A binder for this helical face of a FIMAH domain-containing protein from Virgibacillus had a mixed surface to accommodate: greasy methionines and a small alanine lay among histidines, glutamines and charged side chains. Covering the nonpolar groups without leaving polar ones stranded was the chemical problem. Every structure and every statement about binding here came from computation, and none from experiment.

The target sequence was: MRRNYLLYTITTDDLTEKIAELKNQGEISGDETVRMLTMHLQAVKQFEKQQAAEKVVKHMDGFLQLLKRQYEVGDISEKGYRQMEIEAKSMQQQW

The starting nanobody (VHH) was: EVQLVESGGGVVQPGGSLRLSCVASRIDVSKLDMAWYRQTPGNQRDWLATIFPEDLTDYADSVKGRFTVSRDNAKNTVYLQMNSLRPEDTALYYCRDYLLNYWGQGTLVTVSS

Folding the sequences together gives this model.
């Protein structure tokens, strides 16, 4: 089994969908936060498509920092932050 | 403290061009998502363009093809090149750091004959 092939993978699209779910559930407060987070994931997606593992890992660190900041300023609930953090770290660890 | 300082605004005729600069201190613009916004009186700030690490970019439909965001890492500066300017581009223009959520003071662009 090849670990870096799509057997059970979390993608940037899966993370983007999770953000939309959290927004609909009221765990993310506004459209600006959704746009900010999803734009960053679209940038990471370009490296994901290129199989550029180092750049995916590096820029997922940037996503996690951005996510933590939105939680710190109250734009994401604790529940939303924990759920996104777990999935984002899991996605990053696949690479 | 992080500071973002915009400059390059001015008065220009329709169809003209301007280049805005955003000089940053205490953050590394090459590693951050940086954005340009504009604001007219009585309205919210409108997103225009974002530049990501590795020089990936994204634009609002209203400016796509006319505006280009870029940066110079040696100068820790983000630019907005504005071409084919229109009267509706008249606004106060801001740069923004998404991580720490700092804004500059703004630079005024006036497009009029």
């Amino acid at each position: 089994m090849r670990r870096n092939y799509l057997l059970y993978t979390i993608t940037t699209d899966d993370l983007t969908e999770k953000i939309a779910e959290l927004k609909n559930q009221g765990e993310i407060s506004g459209d600006e936060t959704v746009r900010m987070l999803t734009m960053h994931l679209q940038a990471v997606k370009q490296f994901e498509k290129q199989q550029a593992a180092e750049k995916v890992v590096k820029h997922m660190d940037g996503f996690l920092q951005l996510l933590k900041r939105q939680y710190e300023v109250g734009d994401i609930s604790e529940k939303g932050y924990r759920q996104m953090e777990i999935e984002a770290k899991s996605m990053q660890q696949q690479w | 403290e992080v500071q973002l300082v915009e400059s390059g605004g001015g008065v220009v005729q329709p169809g003209g061009s301007l280049r805005l600069s955003c000089v940053a201190s205490r953050i590394d613009v090459s590693k951050l998502d940086m954005a340009w916004y504009r604001q007219t009186p009585g309205n919210q700030r409108d997103w225009l363009a974002t530049i990501f690490p590795e020089d990936l970019t994204d634009y609002a439909d209203s400016v796509k093809g006319r505006f280009t965001v870029s940066r110079d890492n040696a100068k820790n500066t983000v630019y907005l090149q504005m071409n084919s300017l229109r009267p509706e581009d008249t606004a106060l223009y801001y740069c923004r750091d998404y991580l720490l959520n700092y804004w500059g003071q703004g630079t005024l662009v006036t497009v009029s004959s």

Residues are numbered sequentially along each chain, without an antibody numbering scheme. In the starting model, the binder's CDR2 lay across target M39, H40, A43, F47 and H59, while CDR3 reached target E32, M36, Q65, L66 and R69. Binder D33 in CDR1 hydrogen-bonded to target H40, and framework Y37 and W47 met the target around R35. Each design was made from, and compared with, the best design so far.

Y98F, in CDR3, was predicted to boost binding and was kept. The tyrosine had rested on target M36, and the phenylalanine reached M39 as well, although that contact came and went in later models. Removing the hydroxyl probably suited the ring to its methionine neighbours.

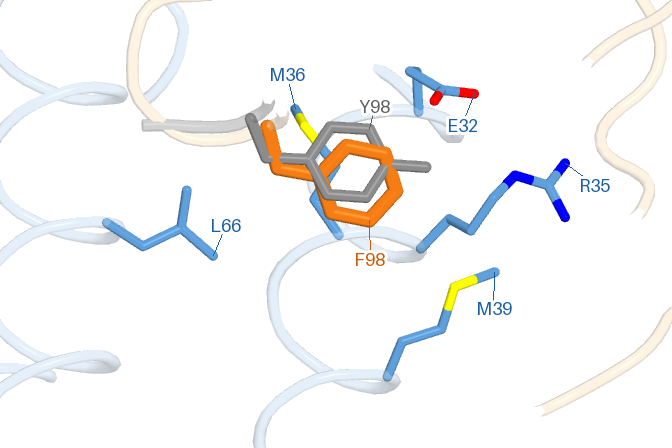
Y98F is shown near target M36 and M39, with the old side chain in gray, the new one in orange and target residues in blue. Dashes in these pictures mark polar contacts in a single prediction; the text goes by what most predictions agree on, which may be fewer bonds.

With D58F, in CDR2, the modelled interface improved, and this replacement was also carried forward. The aspartate had only grazed target M39, whereas the ring lay against Q42 and A43. A large nonpolar group could plausibly cover the exposed helix surface beside the small alanine.

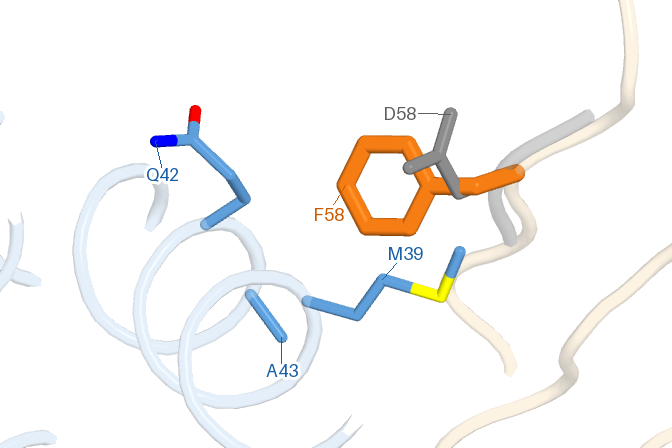
D58F is shown with target M39, Q42 and A43.

E54R in CDR2 with R96F in CDR3 came out far behind in the prediction, with no reliable bound arrangement. Binder E54 had formed salt bridges with target K55 and K58, and binder R96 one with target E32. Reversing one charge and deleting the other presumably spoiled both pairings, but their shares could not be separated.

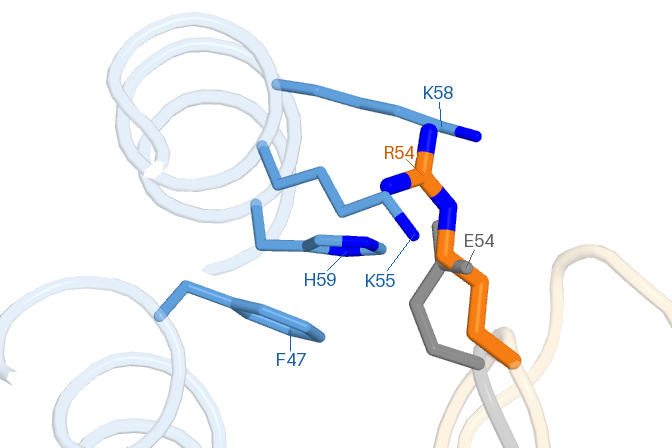
E54R is overlaid on the earlier pose beside target F47, K55, K58 and H59.

N101D, in CDR3, left predicted binding essentially unchanged and was not kept. The asparagine had no stable partner, and the aspartate merely brushed target R69, apparently too loosely for the opposite charges to matter.

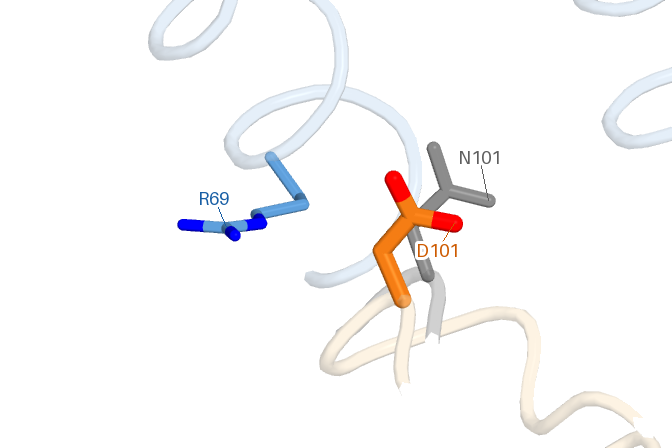
N101D is shown with target R69.

F98Y together with L99D was predicted to diminish binding greatly. The restored tyrosine still lay on target M36. Binder L99 had rested on target Q65 and made a backbone hydrogen bond to R69, but the aspartate kept neither contact and only skimmed H40. Trading leucine for a charge probably added to the cost of the less favored tyrosine.

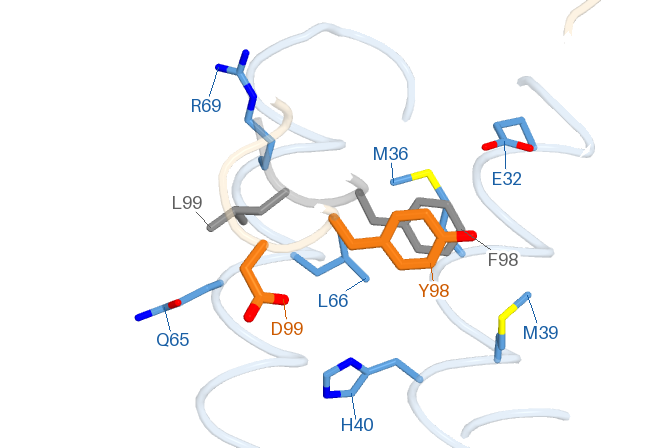
F98Y and L99D are shown among target M36, H40, Q65, L66 and R69.

Under F58Y and R96N, the modelled interface deteriorated severely, and the binder could no longer be placed with confidence. Binder F58 had covered target Q42 and A43, and R96 had paired with target E32. A short, neutral asparagine could not supply that salt bridge, though this design alone could not assign the blame.

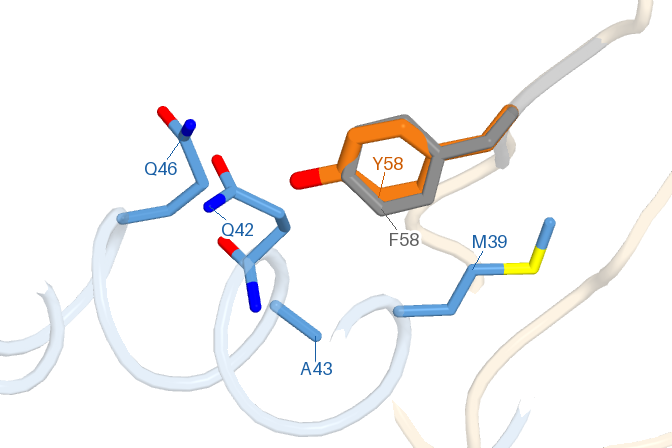
F58Y is overlaid on the earlier pose near target M39, Q42, A43 and Q46.

F58S was predicted to be very harmful. Serine scarcely reached target Q42 and left A43 uncovered, and binder E54 lost its hydrogen bond to target H59. The side chain was probably too small to replace the ring.

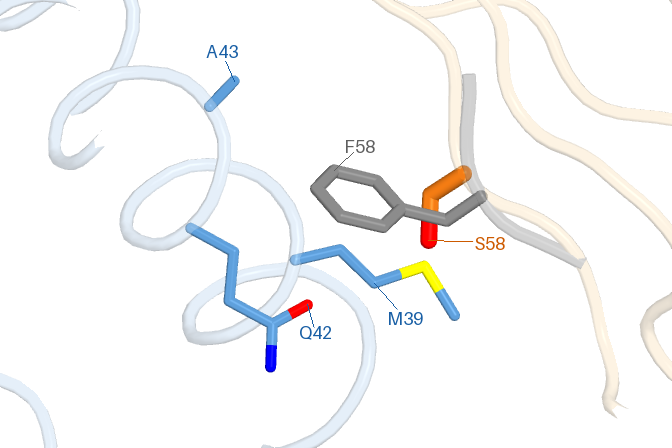
F58S is shown with target M39, Q42 and A43.

Predicted binding was reduced by F52Y in CDR2 combined with L100K in CDR3. The tyrosine kept the phenylalanine's contacts with target M39, H40 and A43, reached H59 and hydrogen-bonded to H40. The lysine made a backbone hydrogen bond to target R69, which the leucine had hardly met. However, binder D33 and Y37 lost their hydrogen bonds to target H40 and E32, and binder R96 came close to the like-charged R69. The new bonds may thus have come at the expense of existing ones.

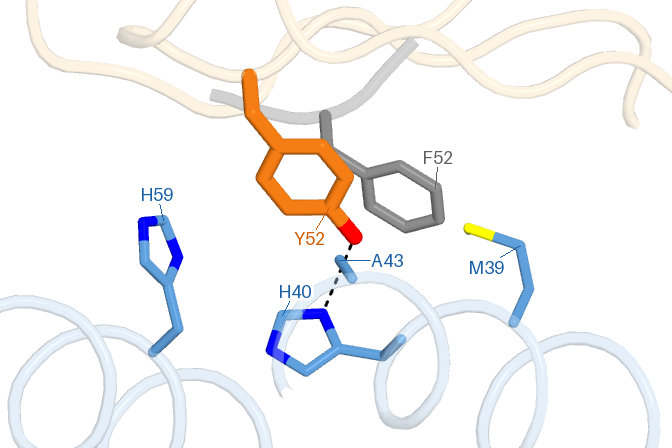
F52Y is shown with target M39, H40, A43 and H59.

F58Q came out behind in the prediction. Glutamine lay against target M39 and hydrogen-bonded to its backbone, but gave up Q42 and A43. The polar bond apparently did not repay the lost coverage.

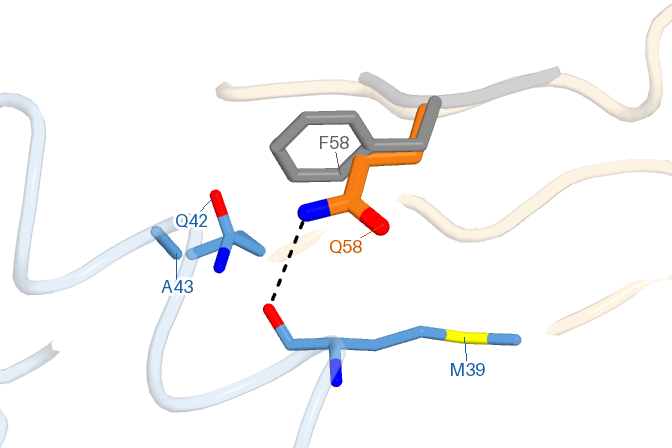
F58Q is shown with target M39, Q42 and A43.

The pair F52I and R96Y was predicted to be harmful. Isoleucine retained target H40 and A43 but lost M39, while tyrosine found no lasting partner in place of the salt bridge to target E32. Binder E54 also lost its hydrogen bond to target H59. Either replacement could have been responsible.

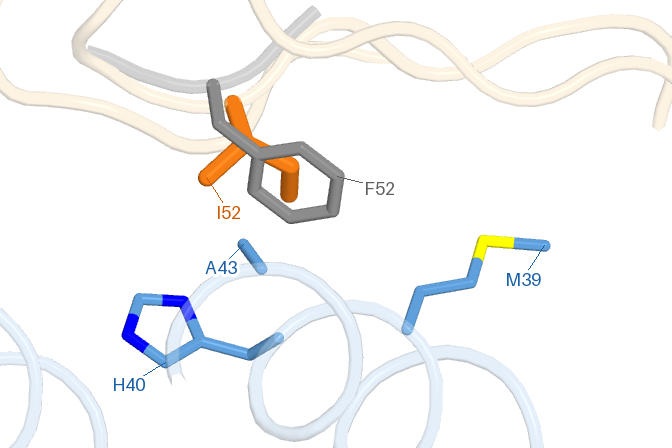
F52I is shown with target M39, H40 and A43.

F98D was predicted to diminish binding. The aspartate still touched target M36 and gained a salt bridge to R35, but binder R96 now lay near that same arginine, and binder Y37 no longer rested against target E32. A charge beside the methionines was probably a poor exchange for a ring, even with a partner available.

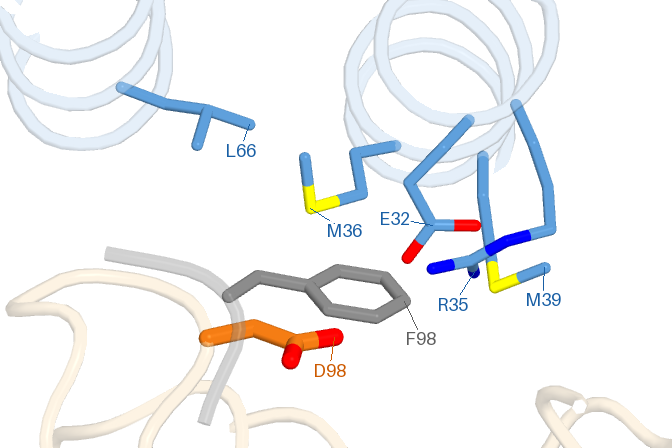
F98D is shown with target E32, R35, M36 and M39.

The modelled interface deteriorated with F98M and L100Q. Methionine kept the contact with target M36 and added a backbone hydrogen bond to R69, while glutamine, like the leucine before it, stayed marginal. Binder R96 again approached target R69, so repulsion may have contributed, although neither replacement was tested alone.

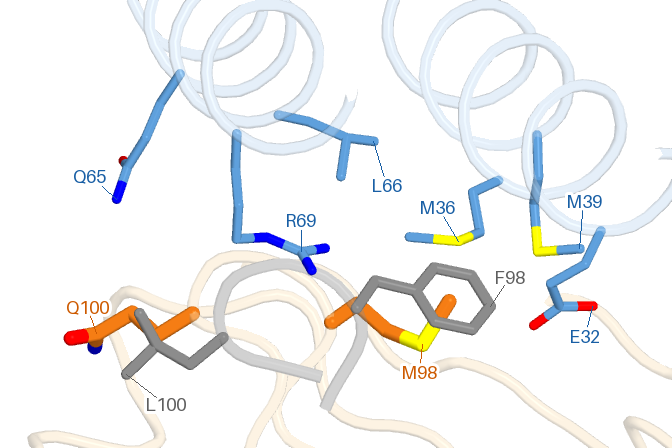
F98M and L100Q are shown near target M36, M39, Q65 and R69.

F58V sharply reduced predicted binding. Like serine, valine made only glancing contact with target Q42 and lost A43. Nonpolar character without the ring's reach therefore seemed insufficient.

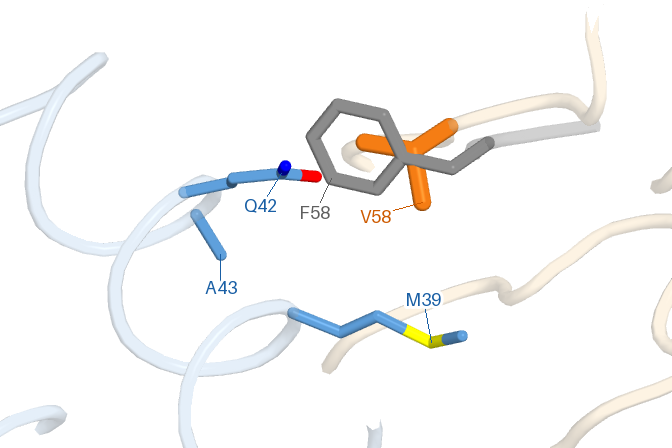
F58V is shown with target M39, Q42 and A43.

F58Y by itself came out behind in the prediction. Tyrosine lay on target Q42 and hydrogen-bonded to its backbone but lost A43, perhaps because the hydroxyl shifted the ring. The complex still had a defined pose, which suggested that R96N had contributed to the earlier collapse.

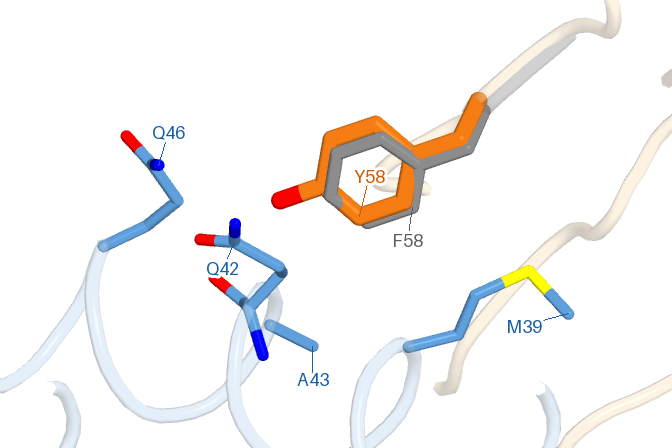
F58Y is shown with target M39, Q42, A43 and Q46.

D33Y, in CDR1, was predicted to be harmful. Tyrosine still touched target H40 but exchanged the aspartate's hydrogen bond there for one to H59, while binder L99 gained contacts with target G62 and L66. The broader contact did not explain the result, though the original bond to H40 may have been worth more.

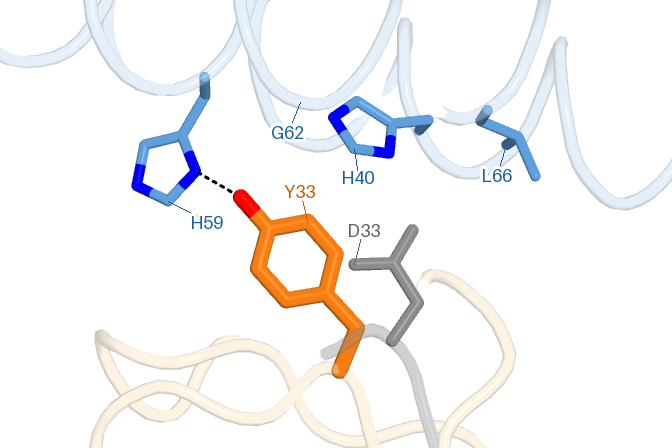
D33Y is shown with target H40, H59, G62 and L66.

P53F with E54D, both in CDR2, was predicted to boost binding, and the pair was kept. Proline had touched only target H59, whereas phenylalanine lay against K58 too. The shorter aspartate retained the salt bridge to target K55 and the hydrogen bond to H59, but lost the K58 salt bridge and the contact with F47; binder L56 also left target Q46. The ring may have compensated by covering the lysine's hydrocarbon stem, but neither replacement could be credited alone.

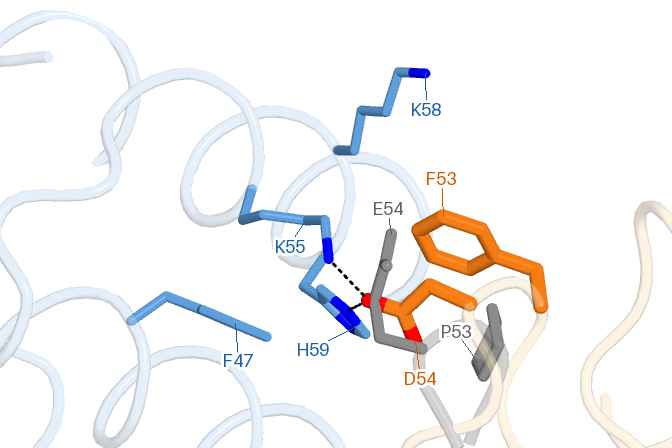
P53F and E54D are shown with target F47, K55, K58 and H59.

The best design overall carried P53F, E54D, D58F and Y98F. It came out far ahead of the start in the prediction, with a confidently modelled interface.

Its sequence was: EVQLVESGGGVVQPGGSLRLSCVASRIDVSKLDMAWYRQTPGNQRDWLATIFFDDLTFYADSVKGRFTVSRDNAKNTVYLQMNSLRPEDTALYYCRDFLLNYWGQGTLVTVSS

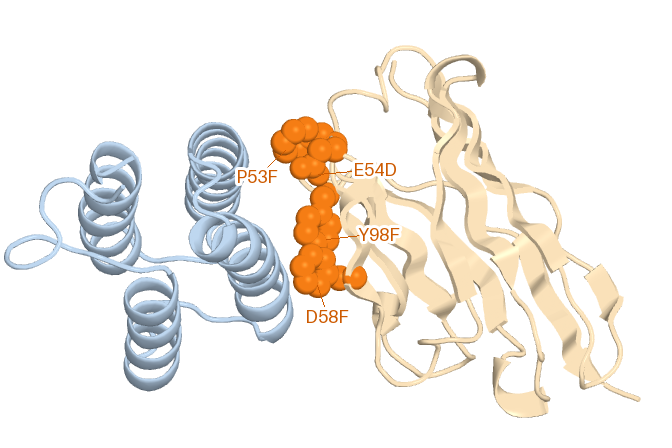
The final complex is shown with the target in pale blue, the binder in pale orange and the side chains that differ from the start as orange spheres.

The predictions favored a nonpolar centre held between complementary charges. Phenylalanine was the preferred side chain at binder position 58, over target M39, Q42 and A43, and at position 98, over target M36, M39 and H40. Binder W47, F52 and L99 supplied further nonpolar contact, and D33 and Y37 hydrogen-bonded to target H40 and E32. At one end, the favored designs kept binder R96 paired with target E32. At the other, they kept an acid at binder position 54 facing target K55, best accompanied by F53 against target K58 and H59, although the evidence for these charges came from paired replacements. The predictions argued against small or polar side chains at binder position 58, a hydroxyl or negative charge at 98, tyrosine at 33, and giving up established packing for an extra hydrogen bond or salt bridge.